# Mutations in a nanobody designed against a DUF4829 domain-containing protein

A helical tryptophan is the landmark of the binding site on the target, a DUF4829 domain-containing protein from Clostridiaceae. The binder is a 112-residue nanobody (VHH). All structures and binding effects described here are computational predictions, not measurements.

Target sequence: MFTGCTLTGLWYDGEISRKQADEWAEQYEAKEALVLLSNFDVDASGGDGSLNPNSTYTDWNWILVRNSDSEAWTLKTWGY

Starting nanobody: EVQLVESGGGLVQAGGSLRLSCVASGIKKKLLFAAWYRQPPGNERDWVATINGDRTYYADSVKGRFTVSRDNAKNTLYLQMNSLEPEDTATYYCWDNFYRIWGQGTLVTVSS

Predicted structure:
Amino acid sequence: MFTGCTLTGLWYDGEISRKQADEWAEQYEAKEALVLLSNFDVDASGGDGSLNPNSTYTDWNWILVRNSDSEAWTLKTWGY
Amino acid sequence: EVQLVESGGGLVQAGGSLRLSCVASGIKKKLLFAAWYRQPPGNERDWVATINGDRTYYADSVKGRFTVSRDNAKNTLYLQMNSLEPEDTATYYCWDNFYRIWGQGTLVTVSS
């Protein structure tokens, strides 16, 4: 859980997504995958205790897939 | 059935090195997103290192000393541990994000 976290960036990285999205699509047997990256700061509490206190997480992954251009993206996994 | 089997643990003196292996069997997919955790005696399981595609991530306590890597041809995840300290004593587990499974663990004991 991300209580006590402040999102400082969320983006699509074309190089990482181009290289990795096809592998993720194959892994999940989907037509298309999307990799988003994020940065966030954690306060002194460490969120709910599952994250390192007073730290910054960078390049935290969010993996989404879909099976057609008309379907919504489904979040499959996240983290590092 | 998919299984992860760790090996390479043992007793080593402080300052020494070990390389752990995690061999996946029964898989039809790659070890694309996988990690090492460790559980010191009497403590919680702590995150150590992750490999996700080409990118690697490390806990602050092991940065510069440990290196995670993967050999997809062998379906094997590695953890190279250098400059070991007594605080690194733990059972080390591998974990795969896609299959969401743990290995059985391999014990590393670092003596002073």

Residues are numbered sequentially along each chain, not by an antibody scheme. The target's tryptophan is W24, and the site also includes its helical neighbors Q20, E23, Q27 and Y28, strand residues T77 and W78, and the terminal G79 and Y80. Each step makes one mutation in the template, meaning the best design so far.

Step 1. With Y to V at position 57, predicted binding resembles that of the template. This CDR2 tyrosine lies against target D59 and Y80 and hydrogen-bonds to N61 and the D59 backbone, whereas valine makes no lasting contact. Binder F33 picks up target N61 and I63, which may compensate, although T77 loses its contacts with binder F33 and N97. The template is unchanged.

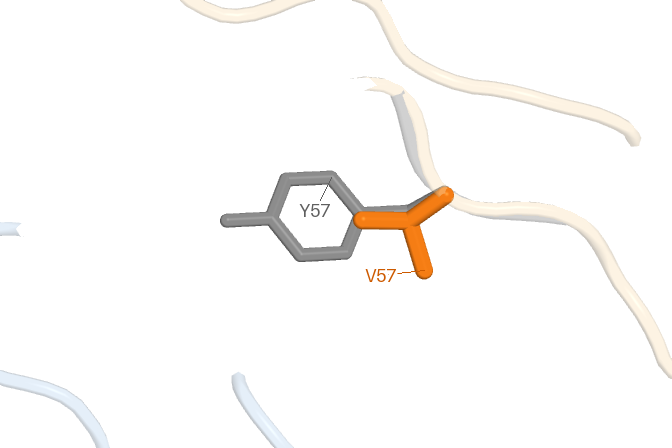
Y to V at position 57, with the old binder overlaid on the new pose, the old side chain gray and the new one orange; target residues, blue in close-ups, are too distant to appear. These views use one predicted model apiece and draw its polar contacts as dashes; only those that persist from model to model count as bonds in the text.

Step 2. Calculations indicate that K to R at position 30 is roughly neutral toward complex formation. This CDR1 residue keeps its backbone hydrogen bond to target Q27, while its salt bridge moves from E23 to E26. One ion pair on the helix appears to be about as good as the other. Lysine stays.

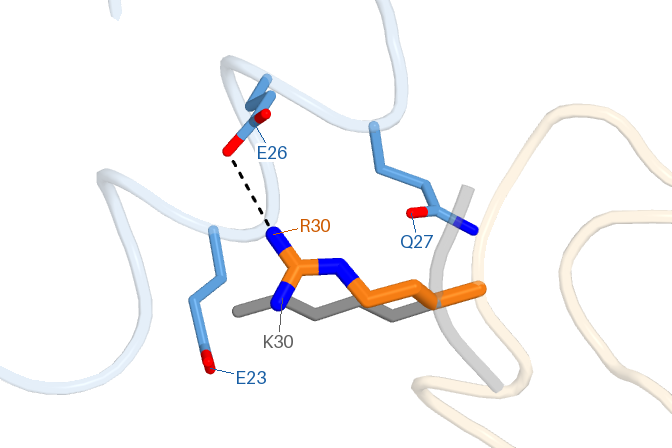
K to R at position 30, with target E23, E26 and Q27.

Step 3. When F to Q at position 33 is introduced, the modelled complex is much tighter. The CDR1 phenylalanine rests on target W24 and the stretch from T77 to Y80. Glutamine still touches W24 and Y80 and adds hydrogen bonds to the backbone of G79 and Y80, plausibly satisfying polar groups that a phenyl ring can only cover. Framework residues E44, R45 and D46 also engage target N52 while some CDR2 contacts lapse, so part of the gain may come from a shifted pose. This variant becomes the template.

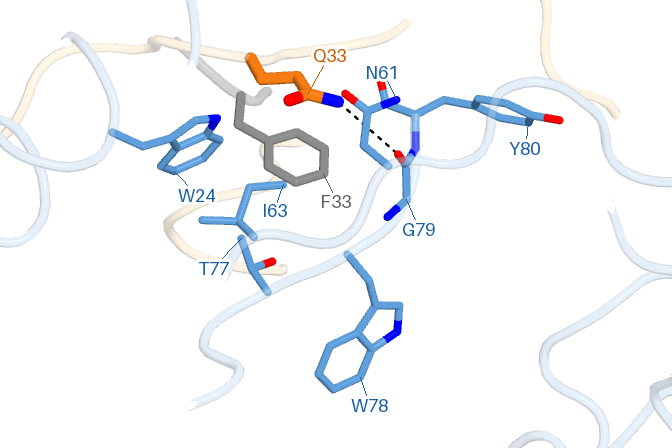
F to Q at position 33, with target W24, N61, I63 and T77 through Y80.

Step 4. For G to Q at position 53, the predicted change in binding is a large decrease. The CDR2 glycine only grazes target E23, whereas glutamine lies against Q20 and E23 and hydrogen-bonds to the latter. Despite these additions, binder E44 and R45 let go of target N52. A side chain here may displace the nanobody or strain a turn that needs glycine's flexibility. Glycine is retained.

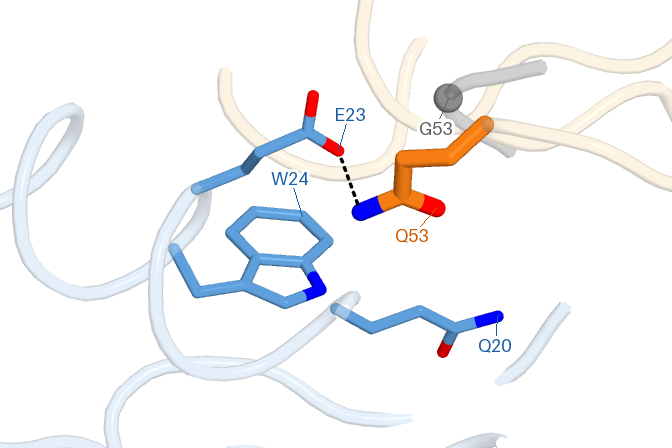
G to Q at position 53, with target Q20, E23 and W24.

Step 5. Under N to Q at position 52, the interface is expected to become stronger. In the template, this CDR2 asparagine simply rests against target Q20. Glutamine keeps that contact and hydrogen-bonds to Q20 and E23, probably because its extra methylene brings the amide within reach of them. Binder N97 also regains a hydrogen bond to target T77. The mutation is carried forward.

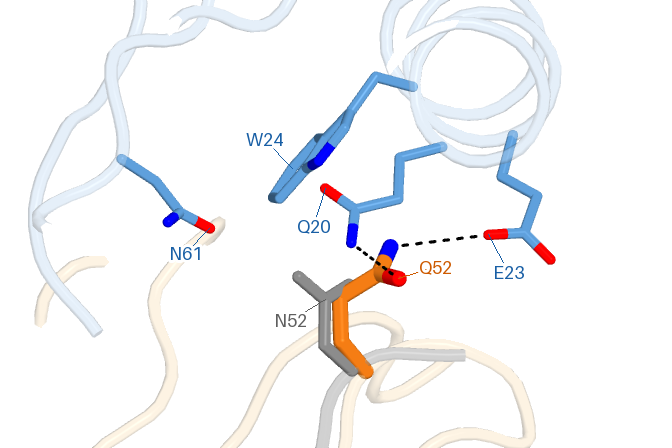
N to Q at position 52, with target Q20, E23, W24 and N61.

Step 6. With L to F at position 32, predicted binding falls far behind that of the template. This CDR1 leucine sits on target E23, W24 and Q27, and phenylalanine trades Q27 for Q20. Hydrogen bonds from binder Q52 to target E23 and from binder Q33 to target N61 disappear, suggesting that the ring crowds its polar neighbors. A new salt bridge from binder K30 to target E23 does not make up the difference. Leucine stays.

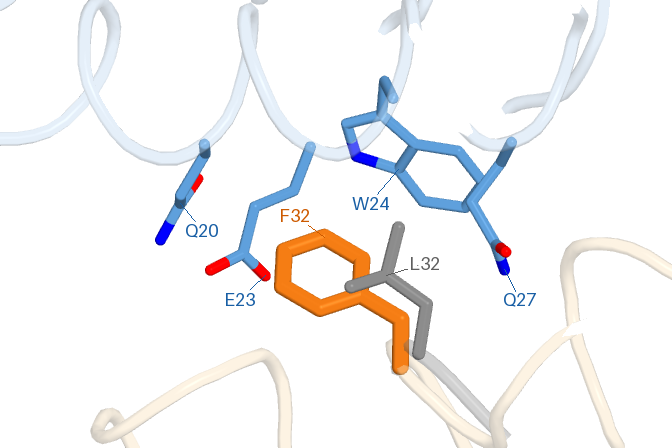
L to F at position 32, with target Q20, E23, W24 and Q27.

Step 7. Calculations indicate that N in place of L at position 32 disfavors complex formation. Asparagine hydrogen-bonds to target Q27 but gives up E23 and W24, and binder Q33 loses its bond to the target Y80 backbone. Together with step 6, this suggests that the position needs a nonpolar side chain of moderate size. The template is unchanged.

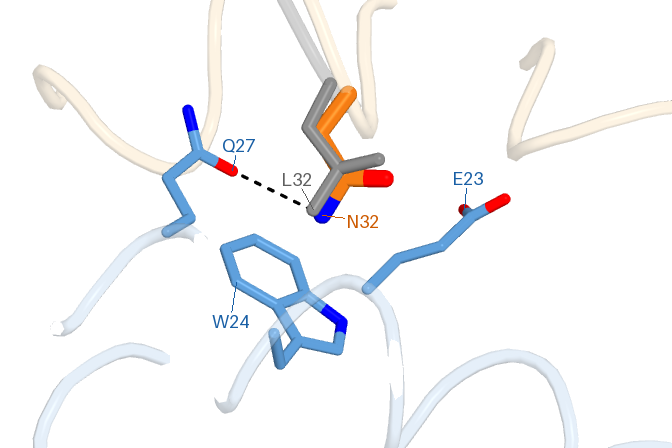
L to N at position 32, with target E23, W24 and Q27.

Step 8. When N to L at position 97 is introduced, the predicted complex is tighter. The CDR3 asparagine hydrogen-bonds to target T77 through both side chain and backbone. Leucine keeps the backbone bond and nestles against W24, T77, W78, G79 and Y80. Covering this aromatic patch is apparently worth more than the lost side-chain bond. This variant becomes the template.

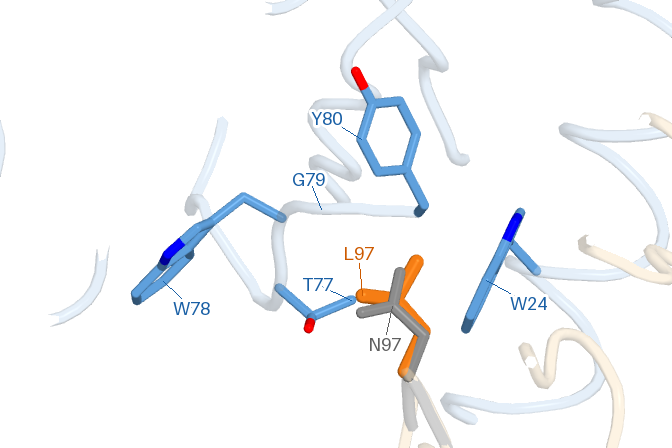
N to L at position 97, with target W24 and T77 through Y80.

Step 9. For T to P at position 56, the computed change in binding is negligible. Neither residue makes a persistent contact with the target, and CDR2 seems to accept proline's backbone restriction without benefiting from it. Threonine is retained.

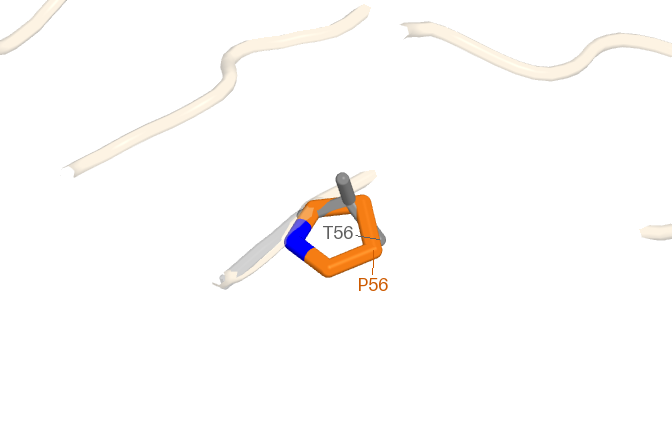
T to P at position 56, with no target residue near enough to be shown.

Step 10. Under L to H at position 97, the interface is expected to become much weaker. Histidine keeps the backbone bond to target T77 and adds a hydrogen bond to the W78 backbone. However, it no longer packs against either residue, and binder Q33 loses its packing on target Y80. A flat, polar ring probably fits this patch less well than a branched hydrocarbon. Leucine stays.

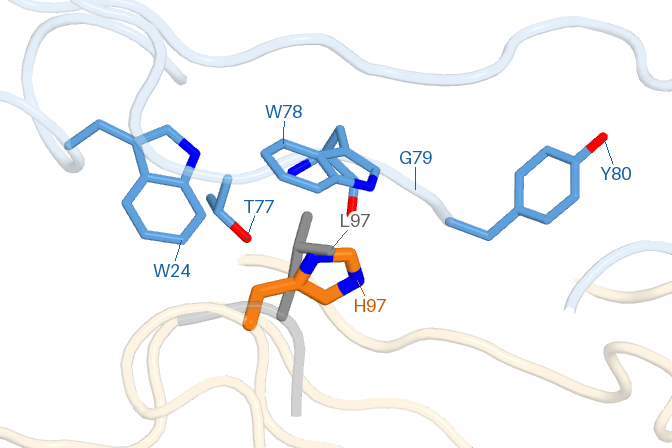
L to H at position 97, with target W24 and T77 through Y80.

Step 11. With T to R at position 50, predicted binding is comparable to that of the template. The CDR2 threonine hydrogen-bonds to the backbone of target Y80, whereas arginine lies against that residue. Binder Q52 meanwhile exchanges its bond to target E23 for one to N61. These trades appear to cancel, and the mutation is not adopted.

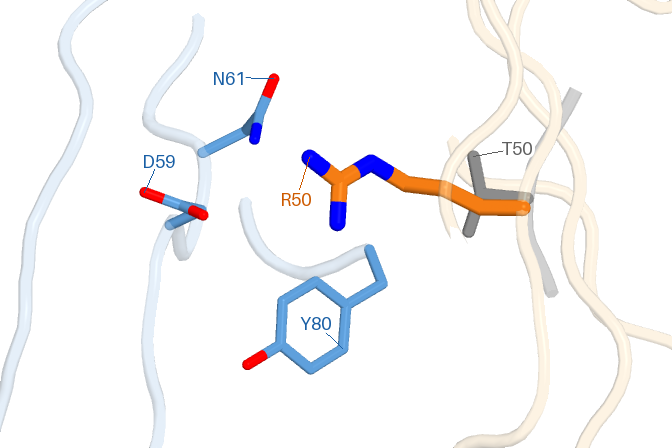
T to R at position 50, with target D59, N61 and Y80.

Step 12. Calculations indicate that L to Y at position 97 strongly disfavors complex formation. Tyrosine keeps the backbone bond to target T77 and touches W78, G79 and Y80, but loses leucine's packing on W24 and T77. Binder E44 and R45 also release target N52, as though the larger ring shifts the nanobody. Both rings tried here cover the patch less completely than leucine, which remains in the template.

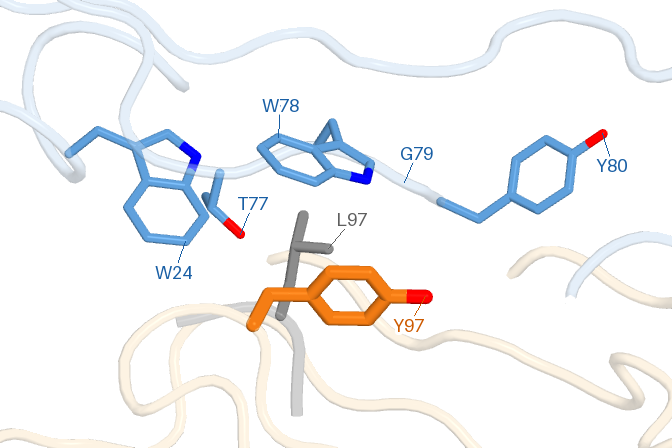
L to Y at position 97, with target W24 and T77 through Y80.

Step 13. When F to Y at position 98 is introduced, the modelled complex is about as tight as before. Either ring at this CDR3 position lies against target W24, Q27 and Y28, and the added hydroxyl finds no evident partner. Phenylalanine is retained.

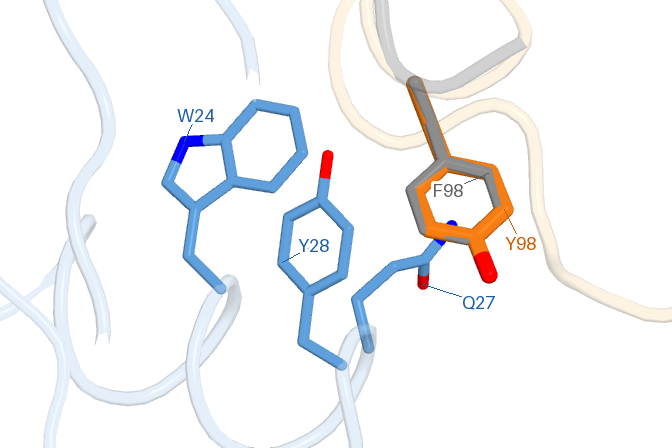
F to Y at position 98, with target W24, Q27 and Y28.

Step 14. For T to M at position 50, there is essentially no predicted change in binding. Like arginine, methionine replaces the hydrogen bond to the target Y80 backbone with packing against Y80. The position seems to tolerate either way of meeting that residue. The template is unchanged.

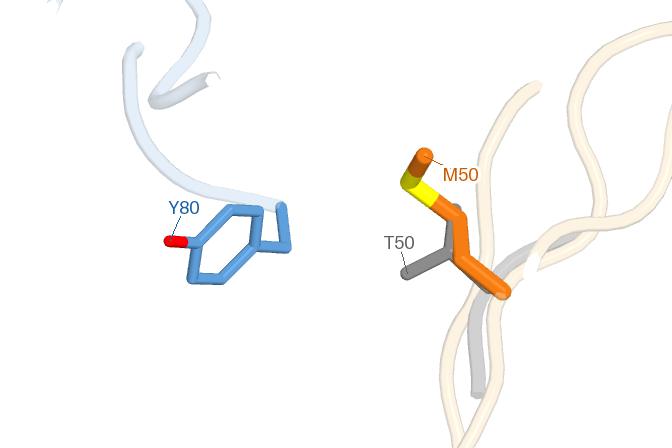
T to M at position 50, with target Y80.

Step 15. Under F to V at position 98, the interface is expected to become far weaker. Valine still touches target W24 and Q27 but does not reach Y28. In CDR1, binder K29 loses its salt bridge to target E29, and binder K30 loses its backbone bond to Q27 while gaining a salt bridge to E23. The ring may therefore help seat CDR1 on the helix. Phenylalanine stays.

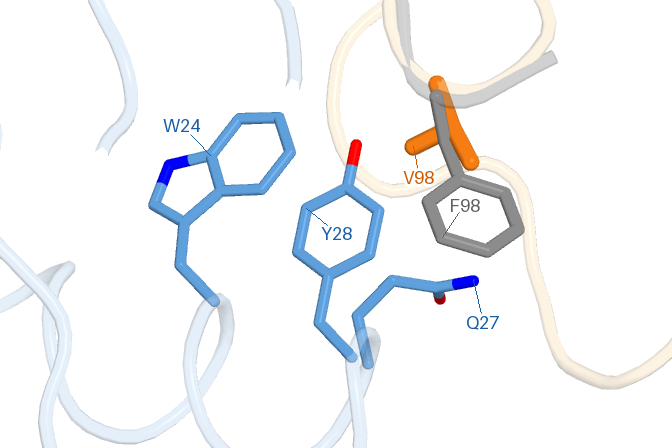
F to V at position 98, with target W24, Q27 and Y28.

Step 16. With A to W at position 35, predicted binding trails that of the template by a wide margin. This CDR1 alanine hardly reaches target Y80, whereas tryptophan presses against W60, G79 and Y80. Binder D46 loses its hydrogen bond to target N52, and binder K29 loses its packing on target E29. The indole is probably too bulky for the space and disturbs the wider fit. Alanine is retained.

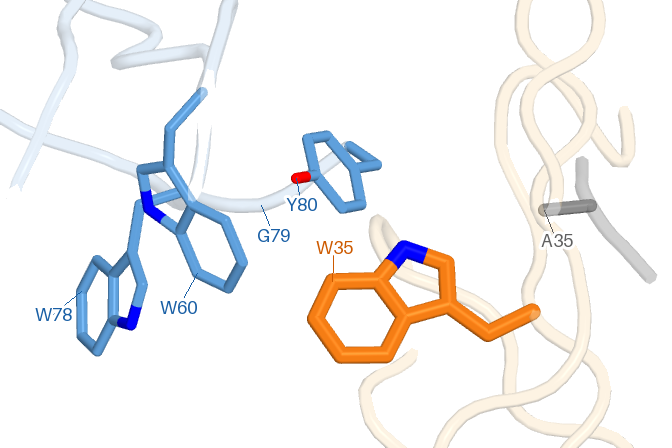
A to W at position 35, with target W60, W78, G79 and Y80.

Step 17. Calculations indicate that F to I at position 98 strongly disfavors complex formation. Like valine, isoleucine touches target W24 and Q27 but misses Y28, and the same contacts of binder K29 and K30 are lost. Hydrophobicity alone appears insufficient here without the reach and flat face of an aromatic ring. The template is unchanged.

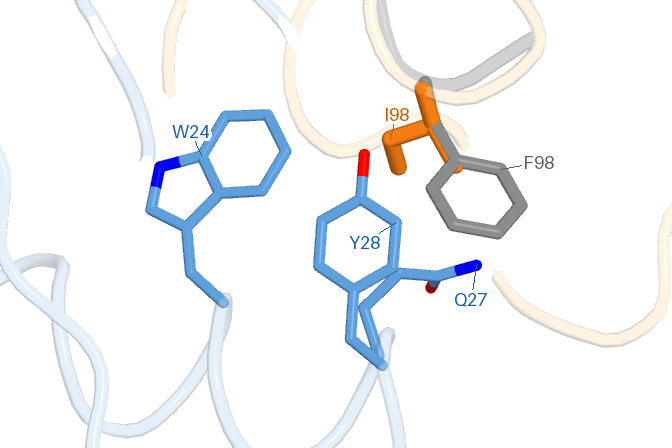
F to I at position 98, with target W24, Q27 and Y28.

Step 18. When D to N at position 54 is introduced, the predicted complex is hardly different. The CDR2 aspartate forms a salt bridge with target K19, while asparagine has no stable contact. The ion pair seems to contribute little, perhaps because water competes for it at the edge of the site. Aspartate stays.

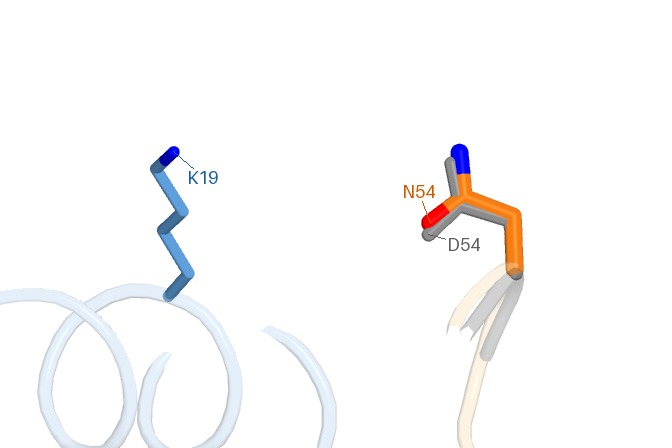
D to N at position 54, with target K19.

The best design is the one made in step 8, combining F to Q at position 33, N to Q at position 52 and N to L at position 97. It is predicted to bind much better than the starting nanobody, and its interface is modelled with confidence.

Final nanobody: EVQLVESGGGLVQAGGSLRLSCVASGIKKKLLQAAWYRQPPGNERDWVATIQGDRTYYADSVKGRFTVSRDNAKNTLYLQMNSLEPEDTATYYCWDLFYRIWGQGTLVTVSS

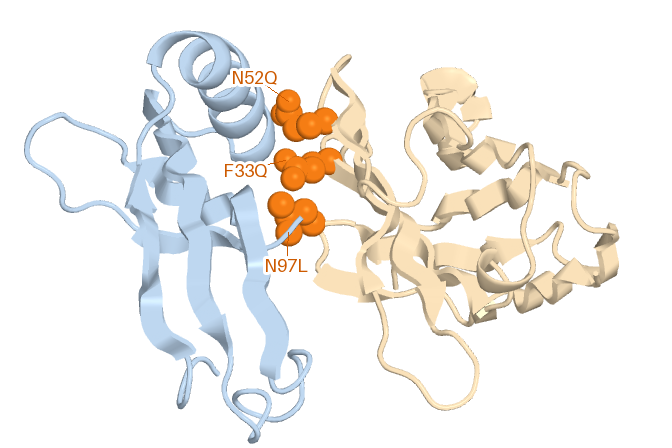
The final complex, with the target pale blue, the binder pale orange and the side chains that differ from the start as orange spheres.

The predictions favor a binder that closely surrounds target W24 and the stretch from T77 to Y80. Among the residues tried, this means leucine at binder positions 32 and 97, and phenylalanine or tyrosine at 98 to reach target Y28. They also favor glutamine at 33, bonding to the target's terminal backbone, and at 52, facing target Q20 and E23. Binder positions 30, 50, 54, 56 and 57 tolerate the substitutions tested.

The predictions disfavor rings at binder positions 32 and 97, asparagine at either, and branched aliphatic residues at 98. They also argue against enlarging G53 to glutamine or A35 to tryptophan. In these models, added contacts tend not to help when they come at the cost of the fit elsewhere.